# An antibody against an HMA domain, edit by edit

The surface our antibody covers runs from a helix, across the edge of a β-sheet, to the neighbouring loops, mixing acidic side chains with hydrophobic ones. It belongs to an HMA domain-containing protein from Alphaproteobacteria. Every structure and binding outcome here is predicted, not measured.

The target sequence: MKKFKNAILMTTLLIGLSLTSNMAFANTPSQALVTVNGLVCDFCARALDKVFTKQEAVEDIDVNLDTKLITIDFKPEQSLEEEKIKELITDSGYDVVDVEFKE

The starting antibody Fv: VH: EVQLVQSGAEVKKPGDSLKISCKGSGYSFITYIIGWVRQKPGKGLEWMGIIKPIRDETRYSPSSLGQVSISVDKSISTAYLQWSSLKASDTAMYYCARAEKPPGSSNPGYTMDYWGQGTLVTVSS VL: QSVLTQPPSVSAAPGQKVTISCSGSNSNIGRNGVSWYQQLPETAPKLLIYENNKRPSGIPDRFSGSKSGTSATLGITGLQTGDEADYYCGTSGKSRYEQVFGTGTKVTVL

Predicted complex (target, then binder):
Amino acid sequence: MKKFKNAILMTTLLIGLSLTSNMAFANTPSQALVTVNGLVCDFCARALDKVFTKQEAVEDIDVNLDTKLITIDFKPEQSLEEEKIKELITDSGYDVVDVEFKE
Amino acid sequence: EVQLVQSGAEVKKPGDSLKISCKGSGYSFITYIIGWVRQKPGKGLEWMGIIKPIRDETRYSPSSLGQVSISVDKSISTAYLQWSSLKASDTAMYYCARAEKPPGSSNPGYTMDYWGQGTLVTVSS
Amino acid sequence: QSVLTQPPSVSAAPGQKVTISCSGSNSNIGRNGVSWYQQLPETAPKLLIYENNKRPSGIPDRFSGSKSGTSATLGITGLQTGDEADYYCGTSGKSRYEQVFGTGTKVTVL
């Protein structure tokens, strides 16, 4: 089911070659802002910092213990999917309240 | 309340070593950048460098690279600026400042929202 | 090291308006938010404006900021003798960690 959906999407993008190029530029966010619950300690912040700095697409991460906001800056023309961001955070033991992408 | 308290004024001679401090309180120390800014007598503000305490990650201005060392002791929430050999041209007021990316900002840069009181360093023979 | 250009001084009578320009480039002001700092005589700088036009709590609305292209402007209305200070613009450079300050503007109240 997922492989079939991906194949259809890839075929559609190939047919619309100029749209694929435009879609890549138009759909690549520069950062994600993640609001979490349970982020209260220095060790927790360092753990999340390490997890995200290992990701190829991540230019930088800022974990703020005072605001409970995680700011993820992506490298040019790269990003992480919302599902991947949520997975990394929930696997670290925290609850994601919101993910907001910025251009 | 957020406070940055710097060590006291220093009178030194050329060639002396020096380590000045900046202690942060009232906030989560490791999650903010600490920057160092110098102001030579009668001159404007000049960025020297930063440290990101969470990774001990430093960046230096071209004029400061190889001239000073920025470090942090996370256990006492204190940042340091250190010279191995002072010059007369190092005479200046030195400020530490906390840098923050404002919440909800799409800009990649940081703002220096709280400043220490300054440490006057006088280097003369 | 790059620097943002400001006029060396501006002056006006109490109650009047002054504006302070800050000129940079595409690599600093053109892509990053602009902050303004007030340095009263013999004191540390204080954040006055951030993200081009936002005021921290406690900064009166007679201080305003704007940005256009590679330039920024600080406005001070209702000028008071207590506003006599040096004013610096600041922004990030090519790297987000680099900070670039303006040359500074002395405001004199006549």

H: and L: mark the antibody's heavy and light chains, each numbered sequentially, and target residues have no prefix. We compare each candidate with the best design so far, initially the starting antibody.

## Candidate 1

With H:Lys52→His + H:Arg55→Asn, predicted binding is sharply reduced. Both original CDR-H2 residues form salt bridges with Asp60 and hydrogen bonds to the Ile61 backbone, and the arginine also pairs with Asp49. Shorter, largely neutral replacements plausibly serve this acidic patch poorly, but no reliable complex emerges to show which edit matters.

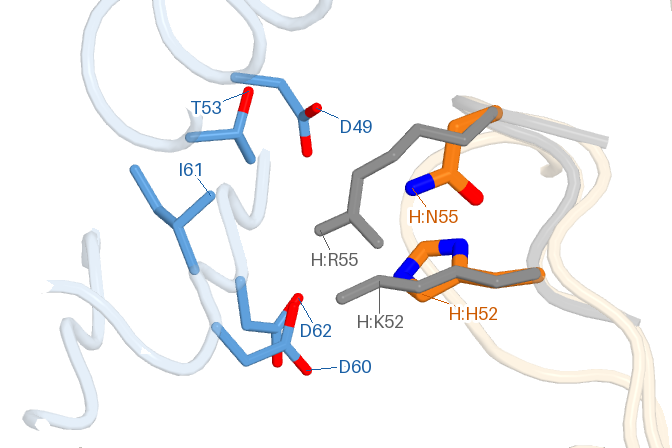
H:Lys52→His + H:Arg55→Asn overlaid on the earlier pose near Asp49, Asp60 and Ile61, with old side chains gray, new ones orange and target residues blue. In every panel, a dashed line is a polar contact in that particular model; the discussion ignores those that don't recur across predictions.

## Candidate 2

H:Ser106→Asp + H:Tyr110→Asn, both in CDR-H3, is predicted to be very damaging. The serine has no stable target contact and the tyrosine only grazes Asp60, yet the model can no longer place the antibody with confidence. These sparse contacts don't explain the loss.

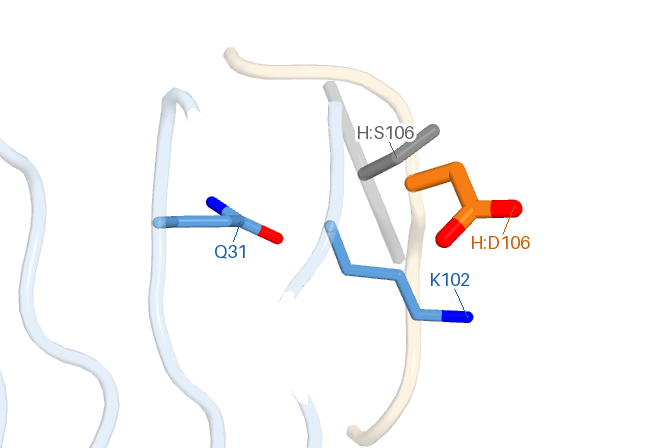
H:Ser106→Asp overlaid on the earlier pose, with Gln31 and Lys102.

## Candidate 3

H:Arg55→Tyr + H:Gly104→Leu + L:Arg96→Ser is predicted to weaken binding greatly, leaving the pose uncertain. The edits remove arginines that pair with Asp49 and Asp60 from CDR-H2, and with Asp73 from CDR-L3. They also add bulk at a CDR-H3 glycine that brushes Leu33 and Lys102. Lost charge or a less flexible loop could be responsible.

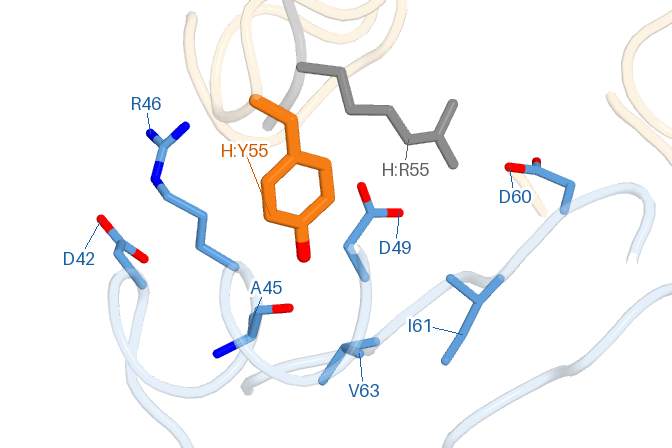
H:Arg55→Tyr, with Asp49, Asp60 and Ile61.

## Candidate 4

For H:Ser28→Val + H:Lys52→Trp + L:Arg96→His, the predicted effect is strongly negative, with no dependable binding geometry. The CDR-H1 serine lies against Leu65, while the lysine and arginine pair with Asp60 and Asp73. Neither tryptophan nor a mostly uncharged histidine readily replaces a salt bridge, which may be the trouble.

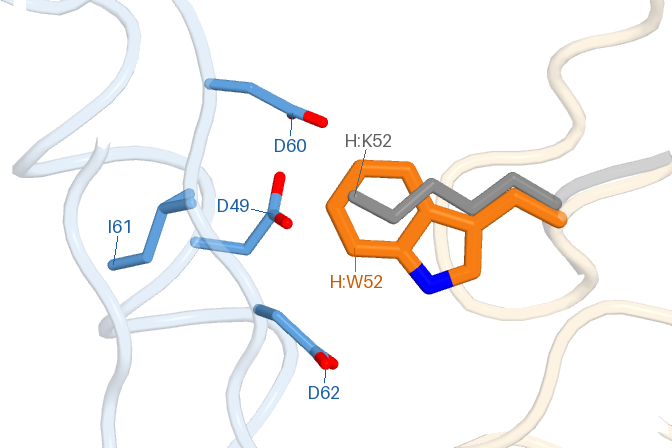
H:Lys52→Trp overlaid on the earlier pose, with Asp49, Asp60, Ile61 and Asp62.

## Candidate 5

With H:Ser28→Leu + H:Ile30→Phe + H:Pro108→Arg, predicted binding is improved. Leucine extends the serine's packing from Leu65 to Val40 and Asp66. Where isoleucine touched only Asp42, phenylalanine also covers Val40, Cys41 and Leu65. In CDR-H3, arginine replaces a proline with no steady contact and forms a salt bridge with Glu59.

Both burying hydrophobic surface and pairing charges could help, so we cannot divide the credit. All three edits carry forward.

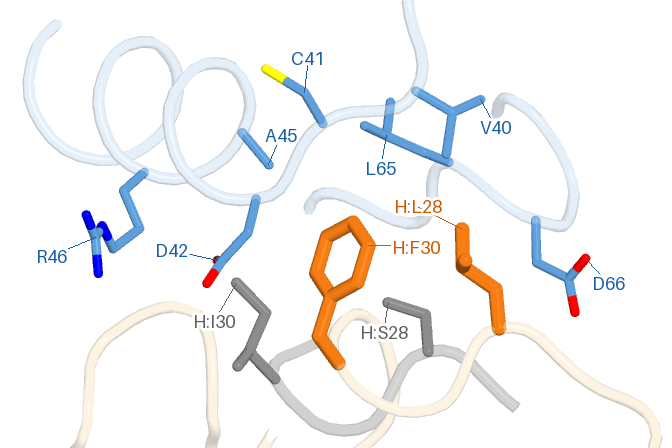
H:Ser28→Leu + H:Ile30→Phe, with Val40, Cys41, Asp42, Leu65 and Asp66.

## Candidate 6

H:Tyr32→His + H:Ile54→Leu + H:Pro103→Tyr is predicted to be highly damaging. The original tyrosine rests on Asn64 and hydrogen-bonds to Asp66. The isoleucine fits against Val63 and the helix at Ala45, Arg46 and Asp49, while the proline skims Leu69. Altered shape might disturb any of these sites, and there is no trustworthy pose to tell us which.

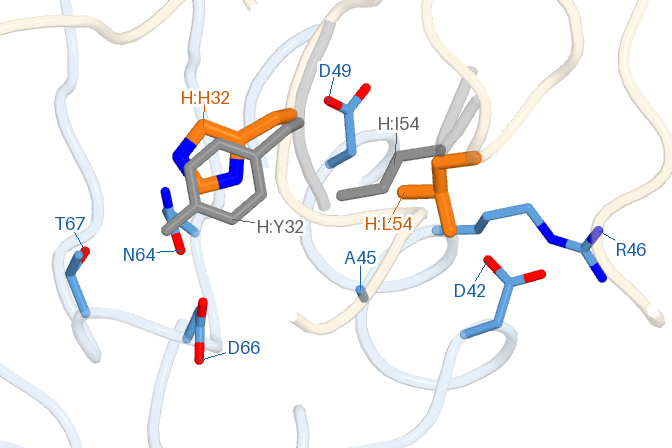
H:Tyr32→His + H:Ile54→Leu overlaid on the earlier pose, with Ala45, Arg46, Asn64 and Asp66.

## Candidate 7

H:Tyr27→Phe + H:Arg55→Thr is predicted to strengthen binding. Position H:27 hardly touches Asp66 with either ring. Threonine still packs against Asp49 but gives up the arginine's salt bridges and its hydrogen bond to Ile61. Meanwhile, H:Lys52 gains a salt bridge with Asp49, and H:Tyr110 settles against Asp62.

Perhaps one well-placed positive charge is enough here. Evidently the arginine is dispensable in this setting, though neither edit is tested alone. Both join the best design so far.

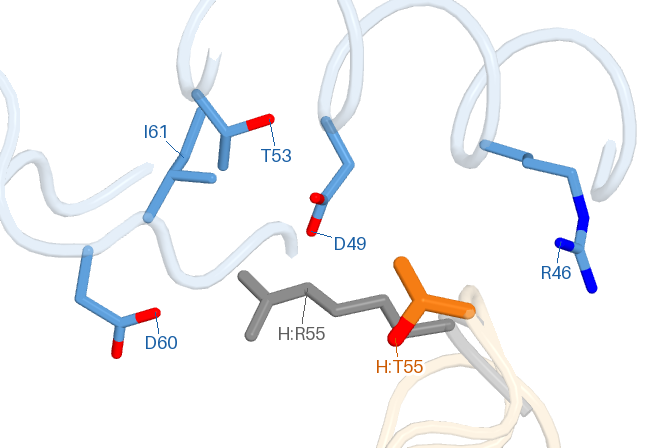
H:Arg55→Thr, with Asp49, Asp60 and Ile61.

## Candidate 8

The predicted effect of H:Ile54→Lys + H:Tyr110→Arg is severely negative, and the docking becomes unreliable. Lysine puts a charge where isoleucine packs against Ala45, Val63 and the positive Arg46. Arginine removes a ring that packs on and hydrogen-bonds to Asp62. A positive charge probably needs the right local setting, even on an acidic surface.

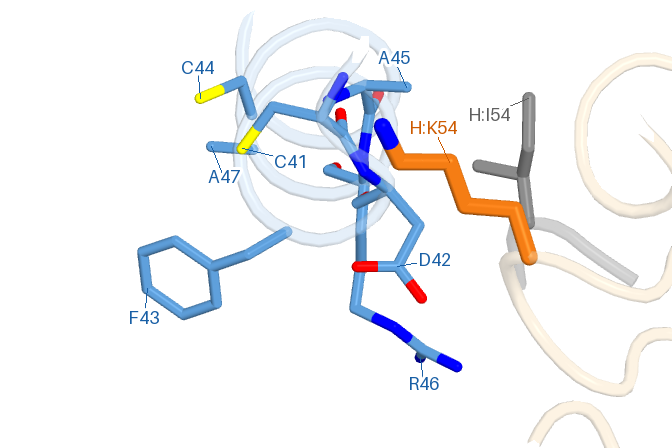
H:Ile54→Lys overlaid on the earlier pose, with Asp42, Ala45 and Arg46.

## Candidate 9

H:Leu28→Ser, a lone return to the starting residue, is predicted to weaken binding greatly. The model finds no convincing complex without the leucine's packing on Val40, Leu65 and Asp66. This isolates the leucine's value in the present design, presumably because serine is too small and polar to cover that patch.

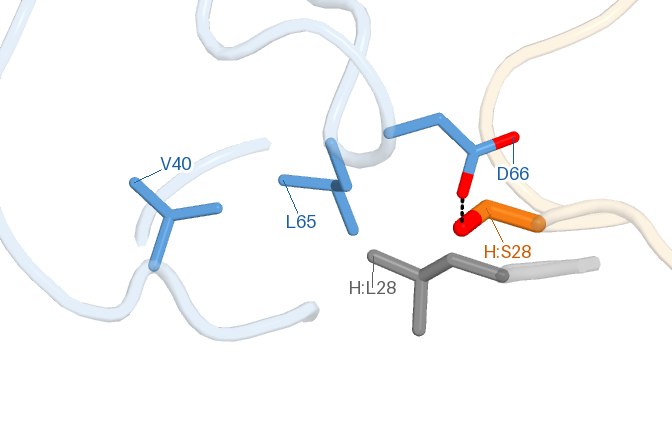
H:Leu28→Ser, with Val40, Leu65 and Asp66.

## Candidate 10

With H:Phe30→Glu, predicted binding is drastically reduced, and the pose is unresolved. The ring lies across Val40, Cys41, Asp42 and Leu65. Glutamate would bring negative charge onto hydrophobic surface beside Asp42, so lost packing and repulsion are both likely costs.

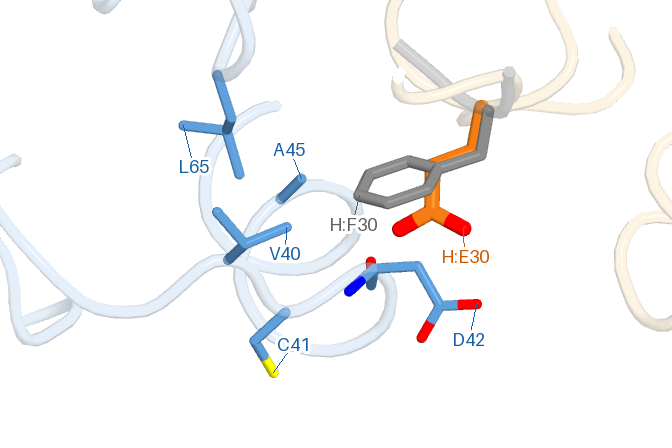
H:Phe30→Glu overlaid on the earlier pose, with Val40, Cys41, Asp42 and Leu65.

## Candidate 11

H:Asp113→Phe is predicted to be advantageous. Neither residue at this CDR-H3 position makes steady contact with the target, and the only contact change is a lost hydrogen bond between the H:Asn107 backbone and Gln31. The contacts don't account for the gain, though loop shape or reduced negative charge might. We carry the edit forward.

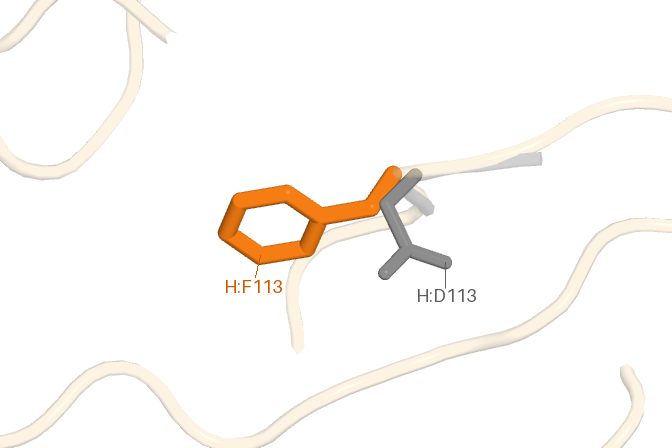
H:Asp113→Phe, with no target residue near enough to be drawn.

## Candidate 12

H:Tyr32→Ser is predicted to be very damaging. Serine loses the ring's packing on Asn64 and Asp66, along with its hydrogen bond to Asp66. Next door, H:Thr31 loses its hydrogen bonds to the Val63 and Leu65 backbone. New contacts, from H:Thr31 to Leu65 and H:Arg98 to Asp66, fail to compensate. The tyrosine seems to help seat its neighbour too.

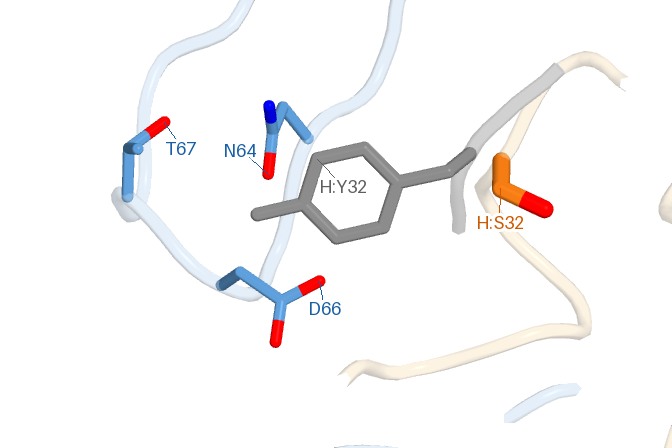
H:Tyr32→Ser, with Asn64, Asp66 and Thr67.

## Candidate 13

For H:Thr31→Ser + H:Ile54→Leu, the predicted effect is negative. Serine keeps the Asn64 packing and the hydrogen bond to the Leu65 backbone, but loses the one to Val63. Leucine stays on the helix, trading Val63 for Asp49 and losing its backbone hydrogen bond to Arg46. Both edits remove a β-branched side chain, which may loosen the fit.

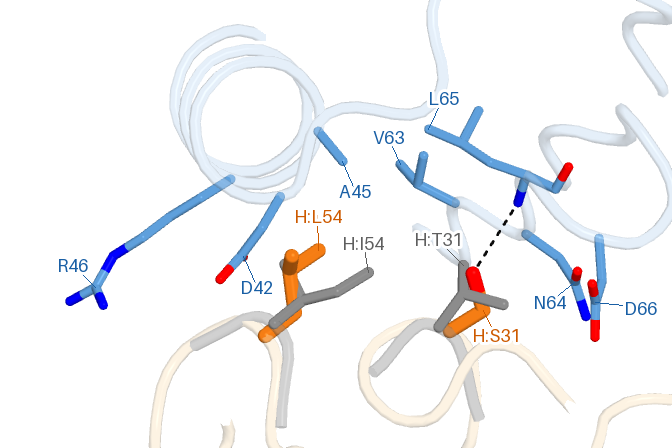
H:Thr31→Ser + H:Ile54→Leu, with Ala45, Arg46, Val63, Asn64 and Leu65.

## Candidate 14

H:Phe27→Val + H:Thr55→Ala is predicted to weaken binding. Valine loses the faint contact with Asp66, and alanine scarcely reaches Asp49, where threonine packed. H:Phe30 also slips off Cys41, although H:Ile54 gains Asp49 and H:Ser105 gains a backbone hydrogen bond to Gln31. The smaller side chains may give less support, directly or through their loops.

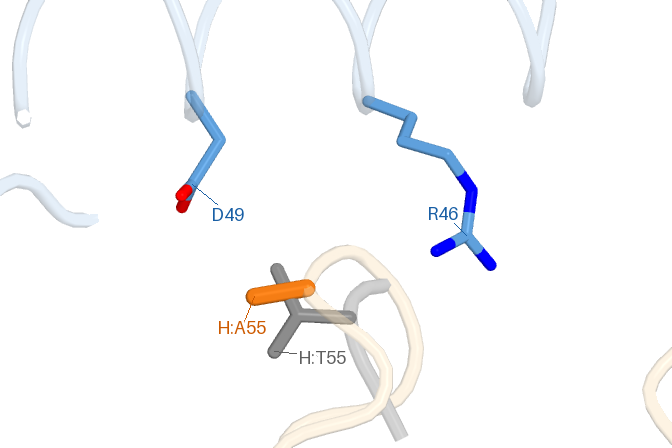
H:Thr55→Ala, with Arg46 and Asp49.

## Candidate 15

With H:Thr31→Ser + H:Tyr32→His + H:Ile54→Leu, predicted binding is reduced. This time serine keeps its hydrogen bonds to the target backbone, and histidine keeps the one to Asp66, but both lose their packing. Leucine again leaves Val63 for Asp49, and the salt bridge from H:Asp56 to Arg46 disappears. Preserving hydrogen bonds is apparently not enough without a close fit.

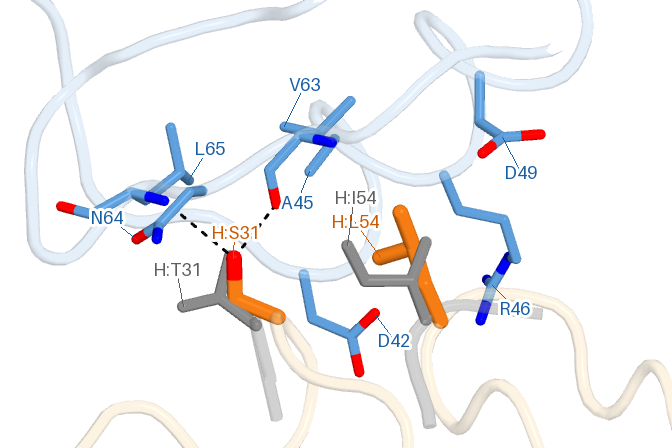
H:Thr31→Ser + H:Ile54→Leu, with Arg46, Asp49, Val63, Asn64 and Leu65.

## What this target wants

The best design overall is candidate 11, carrying H:Tyr27→Phe + H:Ser28→Leu + H:Ile30→Phe + H:Arg55→Thr + H:Pro108→Arg + H:Asp113→Phe. Its interface is modelled confidently, and its predicted binding is greatly improved over the start.

Its sequence: VH: EVQLVQSGAEVKKPGDSLKISCKGSGFLFFTYIIGWVRQKPGKGLEWMGIIKPITDETRYSPSSLGQVSISVDKSISTAYLQWSSLKASDTAMYYCARAEKPPGSSNRGYTMFYWGQGTLVTVSS VL: QSVLTQPPSVSAAPGQKVTISCSGSNSNIGRNGVSWYQQLPETAPKLLIYENNKRPSGIPDRFSGSKSGTSATLGITGLQTGDEADYYCGTSGKSRYEQVFGTGTKVTVL

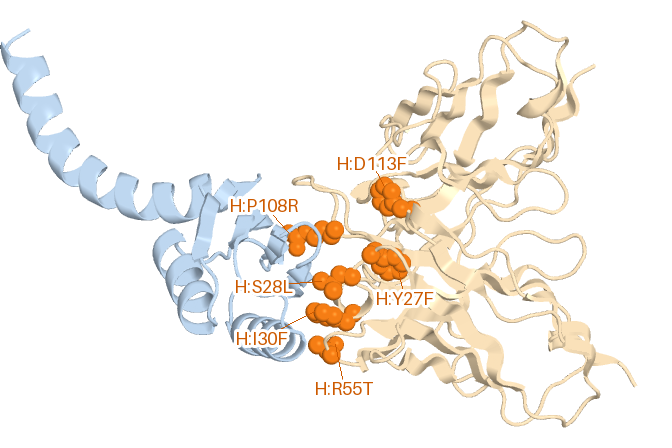
The final complex, with the target pale blue, the antibody pale orange and side chains that differ from the start as orange spheres.

The predictions favor large hydrophobic side chains at H:28 and H:30, covering Val40 and Leu65, and tyrosine at H:32 against Asn64 and Asp66. Single edits support these choices. They also favor phenylalanine over aspartate at H:113, for reasons that remain unclear.

Combined edits suggest keeping H:Thr31 against the target backbone, H:Ile54 between the helix and Val63, H:Thr55 on Asp49 and H:Tyr110 at Asp62. The favored model meets the acidic residues with positive charges: H:Lys52 at Asp49 and Asp60, H:Lys101 at Asp73, H:Arg108 at Glu59, and L:Arg96 at Glu59, Asp60 and Asp73.

The predictions argue against shrinking the CDR-H1 packing residues or putting an acid beside Asp42. More tentatively, they discourage removing the charges at H:52 and L:96, or replacing H:Ile54 with lysine or even the closely related leucine.